# Reading a minibinder interface on YfcL, one candidate at a time

The target is the YfcL protein from *Paraglaciecola*, and the binder is a 65-residue minibinder.

Target sequence: MTITTIVEHAETYFSDVVDKGSDQQLFIAGYLHGHFSLVLATVAQQNMQSVEQFKAVLLASLENAFAKQELELQDQIETKTLVDQLFSLESVLA

Starting binder sequence: SMIDLIEAMLPQMERILDKMIEVIKKSDDDDDEITIKFKKGVKRLKPSIKEVEKQLEKLKEEEAQ

Predicted complex (target, then binder):
Amino acid sequence: MTITTIVEHAETYFSDVVDKGSDQQLFIAGYLHGHFSLVLATVAQQNMQSVEQFKAVLLASLENAFAKQELELQDQIETKTLVDQLFSLESVLA
Amino acid sequence: SMIDLIEAMLPQMERILDKMIEVIKKSDDDDDEITIKFKKGVKRLKPSIKEVEKQLEKLKEEEAQ
Repeated sequence: MTITTIVEHAETYFSDVVDKGSDQQLFIAGYLHGHFSLVLATVAQQNMQSVEQFKAVLLASLENAFAKQELELQDQIETKTLVDQLFSLESVLA
Repeated sequence: SMIDLIEAMLPQMERILDKMIEVIKKSDDDDDEITIKFKKGVKRLKPSIKEVEKQLEKLKEEEAQ
């Protein structure tokens, strides 16, 4: 499993959410997409190639934001659940 | 390439942003939970797009050298 595959999976999900997602799904997707894209740029600049490193940096970015109370607890849980689903290559839109 | 992946993400970020703005504009109730969330989402996503654009330009400069 490669970073390219994860990004392609994530972008498919984000596209589906824009087309047919609920308002809550759109909110979580937009929140995650911002972190996801910035972390991907960081990974690229540091020449990281490991999916595990990418996921770790992404989760650290999210946990830092959560510590600043940007999201309610349920939204934090939904965001982390989505991260796990995107990195497992399972469909996340029901 | 990583540059290609990041370039592909920018249009999607803009689509999400535009959809959130659309929802905010159609709302009759500024105190509605979703409207409040989307306003926060827009405030966060706009600067993220700018920063991603900035990082992308840096990566392109490094590749051209």

Every structure here is a model, and every effect comes from comparing a structure predictor's interface scores between designs; nothing has been measured.

## 1. Met13Asp/Lys37Thr

Met13, on the binder's first helix, lies against the target's His33 and Ser37. Lys37, on the second helix, hydrogen-bonds to the target's Gln24, covers Phe27 and forms a salt bridge with Asp75. Is the Met13Asp/Lys37Thr candidate expected to keep, gain or lose binding to the target?

It is predicted to lose binding, so the starting design remains the incumbent. Asp13 does pick up hydrogen bonds to His33 and Ser37, but Thr37 keeps only Phe27. Losing the charge pairing with Asp75 is a likely part of the cost, though the two mutations cannot be separated.

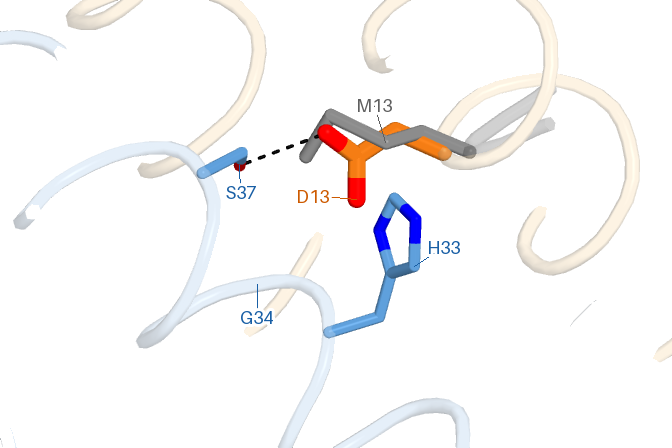
Met13Asp beside the target's His33, Gly34 and Ser37, with the old side chain in gray, the new one in orange and the target's residues in blue. Only one of the repeated predictions is pictured each time, with dashes for its possible hydrogen bonds; a bond that most other predictions lack is treated as absent in the text.

## 2. Glu33Lys/Lys37Arg

Glu33, near the start of the second helix, sits close to the target's Glu72, a pairing of like charges. Lys37 holds Gln24, Phe27 and Asp75 as before. What is the binding consequence of changing them to Lys33 and Arg37?

Predicted binding is essentially unaltered, and the incumbent stays. Arg37 reproduces all three of the lysine's contacts, as its matching positive charge would allow. Lys33 removes the like-charge pairing but finds no steady partner on the target, which may be why there is no visible benefit.

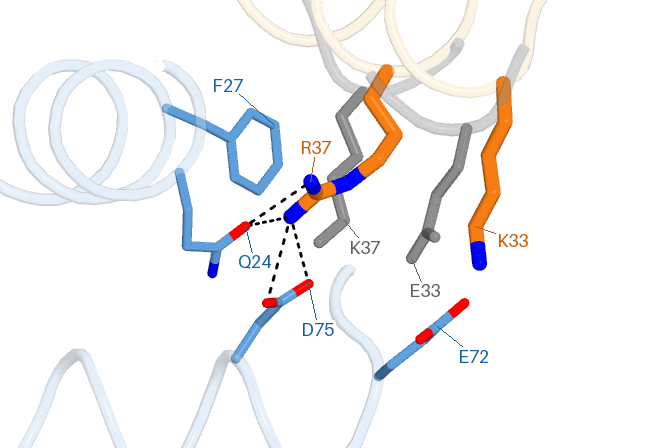
Lys37Arg and Glu33Lys beside the target's Gln24, Phe27, Glu72 and Asp75.

## 3. Arg15Ala/Leu59Asn

Arg15, on the first helix, touches the target's Val18 and pairs with Asp19. Leu59, towards the far end of the second helix, rests on Ala44 and Gln45. We need a binder at least as good as the incumbent: does Arg15Ala/Leu59Asn clear that bar?

No, it is predicted to fall short, and the incumbent stays. Ala15 still meets Val18 but has no charge to offer Asp19, while Asn59 has no steady contact with the target at all. Either loss could plausibly contribute, and this candidate doesn't say which matters more.

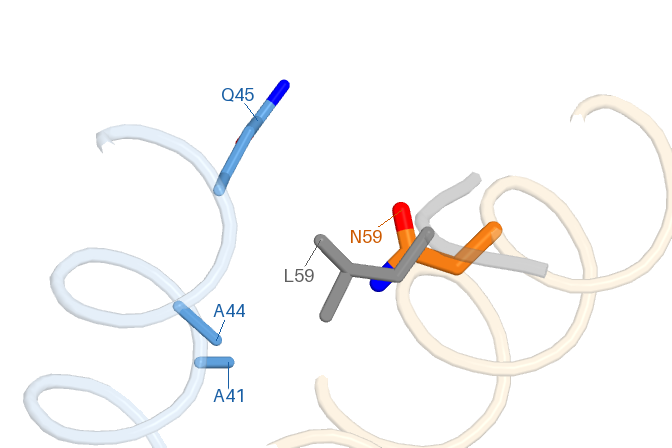
Leu59Asn beside the target's Ala41, Ala44 and Gln45.

## 4. Lys19Trp/Lys37Trp

Lys19, on the first helix, lies along the target's Leu26. Lys37 again brings its contacts to Gln24, Phe27 and Asp75. True or false: with tryptophan at both positions, the candidate would outperform the incumbent in binding the target?

False; it is predicted to underperform by a wide margin, and is dropped. Trp19 reaches Val18 as well as Leu26, and Trp37 covers Gln24 and Phe27, so there is no shortage of contact. What is missing is the salt bridge with Asp75, which an uncharged ring cannot replace. That probably hurts, though the share owed to Trp19 is unknown.

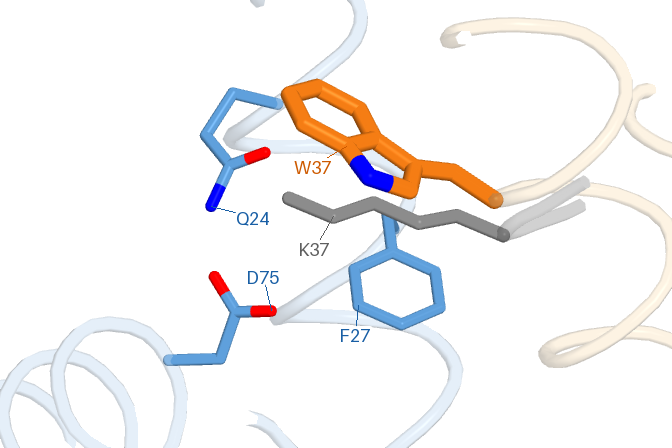
Lys37Trp beside the target's Gln24, Phe27 and Asp75.

## 5. Met9Leu/Lys19Arg

Met9 sits mid-interface on the first helix, among the target's Val7, Glu11, His33, Phe36 and Ser37. Lys19 lies along Leu26. How is the favourability of binding affected when they become Leu9 and Arg19?

It is predicted to be about the same, so the incumbent holds its place. Leu9 touches the same five residues, as one might expect of a similarly sized hydrophobic side chain. Arg19 keeps Leu26 and adds Val18, along with a hydrogen bond to that residue's backbone, but the extra contact brings no clear gain.

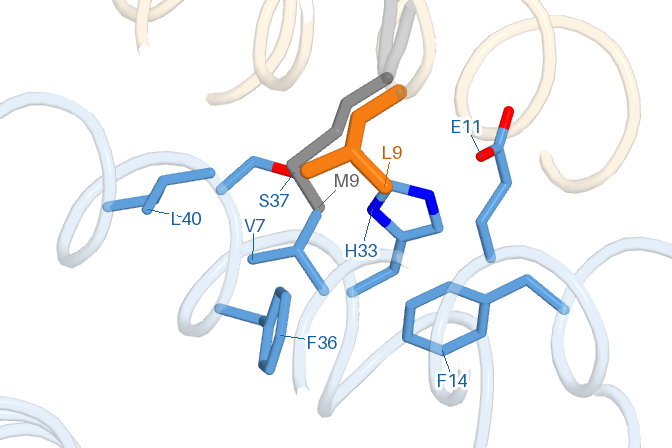
Met9Leu beside the target's Val7, Glu11, Phe14, His33, Phe36, Ser37 and Leu40.

## 6. Ile6Met/Ile16Trp

Both isoleucines are on the first helix. Ile6 meets the target's Leu40 and Ala41, and Ile16 meets Gly30 and His33. Would the Ile6Met/Ile16Trp candidate be expected to keep, gain or lose binding?

It is predicted to lose a great deal, and the incumbent stays. Met6 retains both of its neighbours. Trp16 spreads over Phe14, Val17, Val18, Leu26, Ala29 and Gly30, yet gives up His33. The likeliest reading is that so large a side chain is a poor fit here, despite its longer list of contacts.

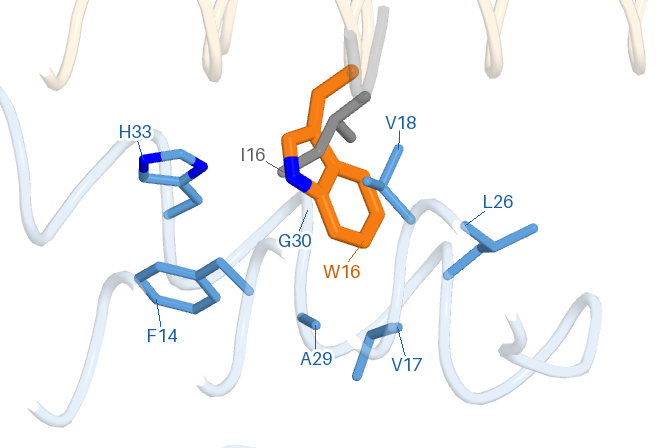
Ile16Trp beside the target's Phe14, Val17, Val18, Leu26, Ala29, Gly30 and His33.

## 7. Ile16His/Lys37Arg

The same Ile16, touching Gly30 and His33, now becomes histidine, while Lys37, with its contacts to Gln24, Phe27 and Asp75, becomes arginine. What does this pair do to binding?

Predicted binding is roughly unchanged, and the incumbent is kept. His16 hydrogen-bonds to the target's His33 and to the backbone of Leu26 and Gly30, while also touching Phe14, Val18 and Ala29. Arg37 again preserves the lysine's contacts. A medium-sized polar ring seems to be accommodated at position 16, though its new hydrogen bonds don't show up as an advantage here.

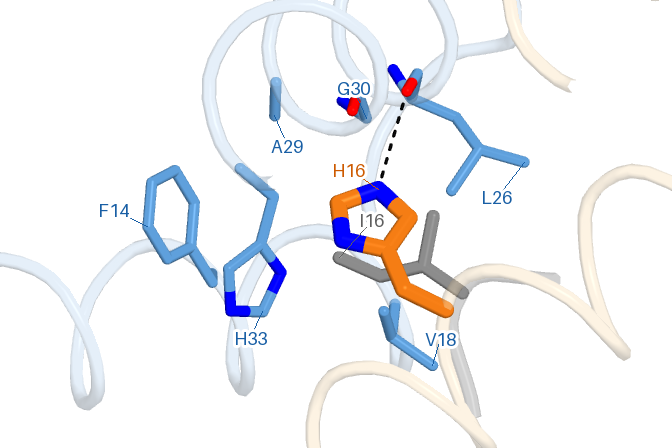
Ile16His beside the target's Phe14, Val18, Leu26, Ala29, Gly30 and His33.

## 8. Leu45Tyr/Leu59Gln

Leu45, on the second helix, only grazes the target's Gly30 and Gly34. Leu59 rests on Ala44 and Gln45. Does a candidate with Tyr45 and Gln59 do at least as well as the incumbent?

Yes, it is predicted to match it, without surpassing it, so the incumbent carries on. Tyr45 gains a hydrogen bond to His33 and firmer contact with Gly34. Gln59 keeps both Ala44 and Gln45, which may explain why losing the hydrophobic leucine is tolerated.

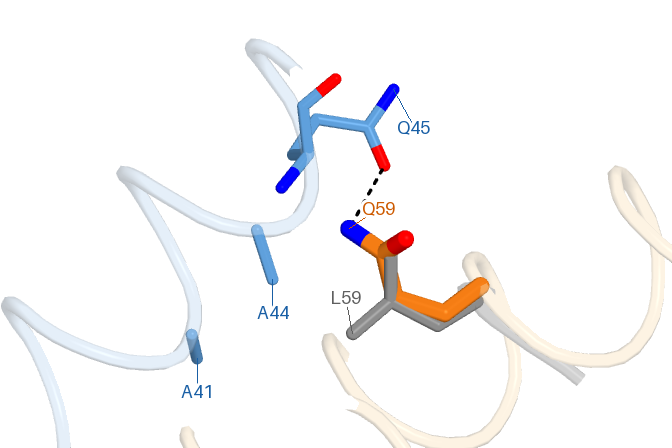
Leu59Gln beside the target's Ala41, Ala44 and Gln45.

## 9. Val23Ile/Glu33Trp

Val23, late in the first helix, makes only marginal contact with the target's Asp23. Glu33 sits near the like-charged Glu72. True or false: Val23Ile/Glu33Trp would outperform the incumbent?

False; the two are predicted to tie, and the incumbent stays. Ile23 is still marginal, now near Leu26 as well as Asp23, and Trp33 has no steady contact with the target. Both positions appear to lie at the edge of the interface, where a larger side chain finds little to hold.

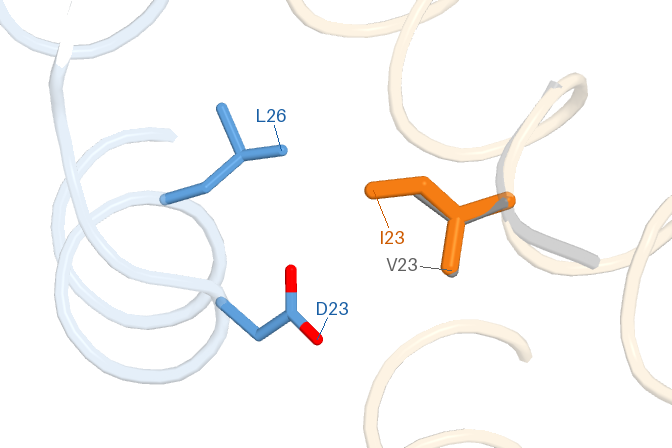
Val23Ile beside the target's Asp23 and Leu26.

## 10. Met2Ser/Leu59Glu

Met2, at the start of the first helix, touches the target's Ile3, Leu40 and Ala44. Leu59 sits close by, on Ala44 and Gln45. How does Met2Ser/Leu59Glu affect the favourability of binding?

It is predicted to go down, and the incumbent stays. Ser2 reaches only Ala44, and Glu59 has just a faint contact with Gln45. Swapping two hydrophobic side chains for polar ones probably weakens this greasy corner, with the blame undivided.

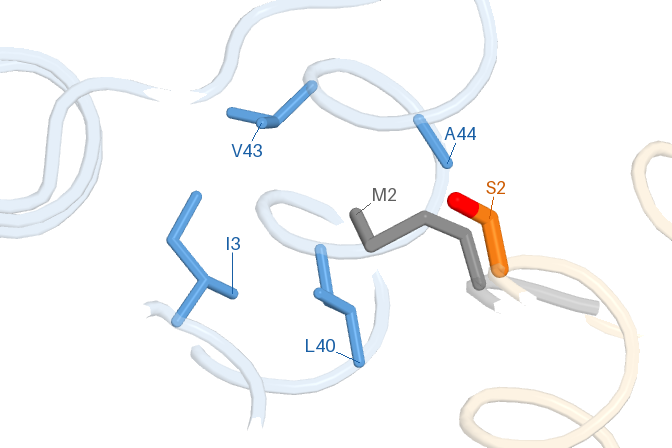
Met2Ser beside the target's Ile3, Leu40, Val43 and Ala44.

## 11. Ile16His/Phe38Trp

Ile16 touches Gly30 and His33. Phe38, on the second helix, covers the target's Asp23, Leu26 and Phe27. Is a candidate with His16 and Trp38 likely to keep, gain or lose binding?

It is likely to keep it, by prediction, and the incumbent remains. His16 makes the same hydrogen bonds as in the earlier histidine candidate, and Trp38 covers the same three residues as phenylalanine. One aromatic, hydrophobic side chain seems able to stand in for another at position 38.

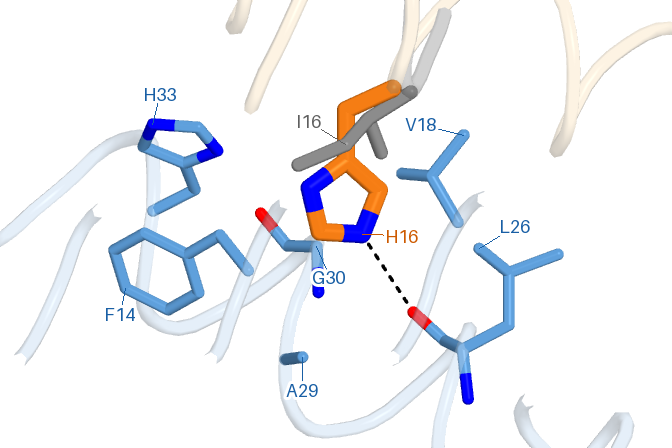
Ile16His beside the target's Phe14, Val18, Leu26, Ala29, Gly30 and His33.

## 12. Phe38Lys/Leu59Met

Phe38 and its three neighbours, Asp23, Leu26 and Phe27, are tested again, this time with lysine. Leu59, on Ala44 and Gln45, becomes methionine. What is the consequence for binding?

Predicted binding is reduced, and the incumbent stays. Lys38 forms a salt bridge with Asp23 but abandons Leu26 and Phe27, while Met59 keeps Gln45 and loses Ala44. The new charge pair probably doesn't repay the lost hydrophobic cover, although Met59 may share the cost.

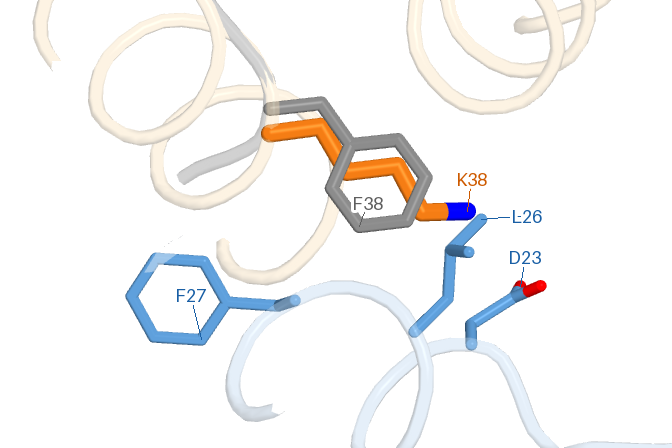
Phe38Lys beside the target's Asp23, Leu26 and Phe27.

## 13. Gln12Leu/Lys37Ile

Gln12, on the first helix, touches the target's Glu11, Phe14 and Ser15 and hydrogen-bonds to the backbone of Glu11. Lys37 has its familiar trio of Gln24, Phe27 and Asp75. Would Gln12Leu/Lys37Ile be at least as good as the incumbent?

No, it is predicted to fall far short, and is set aside. Leu12 keeps its neighbours and adds His33, but cannot make the hydrogen bond. Ile37 keeps only Phe27. Losing the charge at position 37 is again a likely contributor, with Leu12's part unresolved.

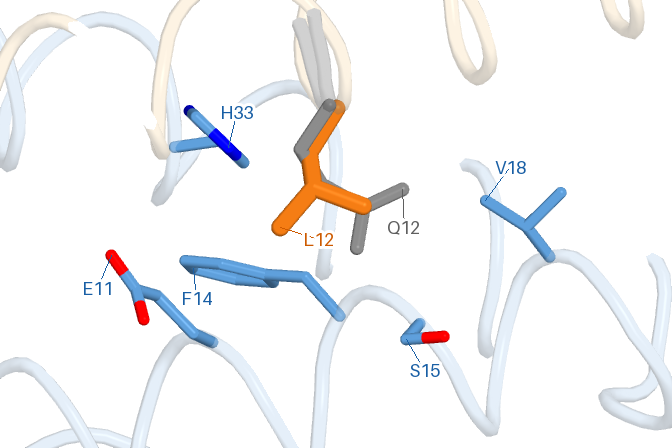
Gln12Leu beside the target's Glu11, Phe14, Ser15, Val18 and His33.

## 14. Met20Ser/Lys37Leu

Met20, on the first helix, covers the target's Leu26 and Phe27. Lys37 touches that same Phe27 and reaches Gln24 and Asp75. True or false: Met20Ser/Lys37Leu would outperform the incumbent?

False; it is predicted to do much worse, and the incumbent stays. Ser20 is left with a slight contact to Leu26, and Leu37 with Phe27 alone. A small polar residue on a hydrophobic patch and a missing charge opposite Asp75 are both plausible causes.

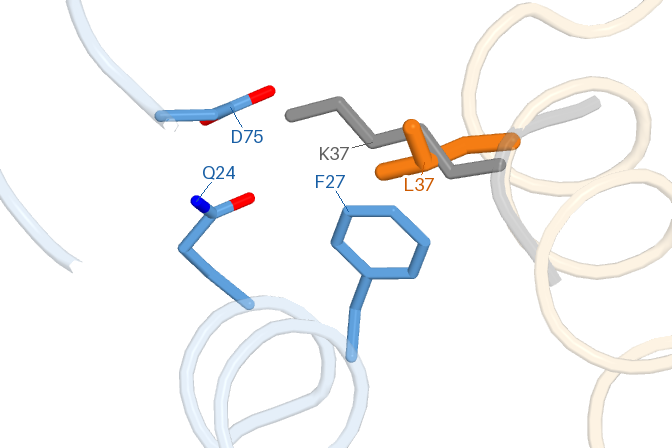
Lys37Leu beside the target's Gln24, Phe27 and Asp75.

## 15. Ile16His/Gln55Ile

Ile16, on Gly30 and His33, becomes histidine once more. Gln55, on the second helix, touches the target's Ala41 and hydrogen-bonds to Gln45; it becomes isoleucine. How does the favourability of binding respond?

It is predicted to go up, and this candidate becomes the new incumbent. His16 has its hydrogen bonds to His33 and the backbone of Leu26 and Gly30. Ile55 gives up a hydrogen bond but rests on both Ala41 and Gln45. Since His16 only held level in two other pairings, hydrophobic contact from Ile55 may help, but no candidate tests it alone.

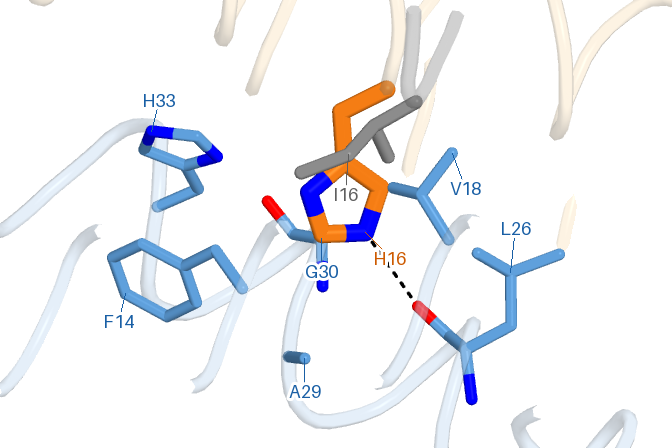
Ile16His beside the target's Phe14, Val18, Leu26, Ala29, Gly30 and His33.

## 16. Ser48His/Glu51Asp

Building on His16 and Ile55, this candidate changes two more second-helix residues. Ser48 touches the target's Gly34 and hydrogen-bonds to its backbone; Glu51 lies against Leu38. Is Ser48His/Glu51Asp expected to keep, gain or lose binding?

It is expected to gain, and it replaces the incumbent. His48 still covers Gly34 but without the hydrogen bond, and the shorter Asp51 only just reaches Leu38. The binder's Arg44 also lets go of the target's His35. These contacts don't explain the predicted improvement, so its cause stays open.

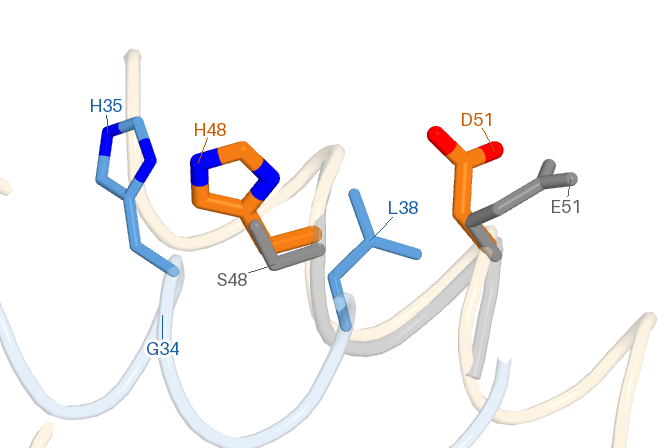
Ser48His and Glu51Asp beside the target's Gly34, His35 and Leu38.

## The best design

The last candidate is the overall best, carrying Ile16His, Ser48His, Glu51Asp and Gln55Ile, and its predicted binding is far stronger than the starting design's.

Final binder sequence: SMIDLIEAMLPQMERHLDKMIEVIKKSDDDDDEITIKFKKGVKRLKPHIKDVEKILEKLKEEEAQ

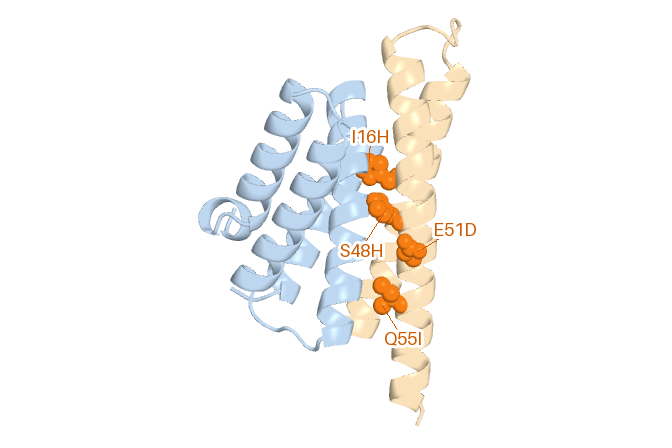
The whole final complex, with the target in pale blue, the binder in pale orange and the side chains that differ from the start as orange spheres.

## What this target wants from a binder

The predictions favour a positive charge at binder position 37, facing the target's Asp75. Arginine holds level there, while every candidate with an uncharged residue loses, always alongside a second mutation. Position 38 favours an aromatic side chain over Leu26 and Phe27; lysine is best avoided.

On the first helix, the predictions favour hydrophobic residues at positions 2, 9 and 20, with leucine an acceptable stand-in for methionine at 9. Position 16 accepts isoleucine or histidine, but tryptophan looks too large. At position 59, leucine and glutamine both keep Ala44 and Gln45 covered; asparagine, glutamate and methionine lose Ala44 and appear in weaker candidates. Isoleucine at 55 and the His48/Asp51 pair belong to the gains, though neither has been isolated.

More contact isn't automatically better: the tryptophans at 16 and 37 touch plenty and still appear in heavily penalised candidates. The predictions favour matching charge to charge, keeping hydrophobic patches covered, and choosing side chains of a size the site can take.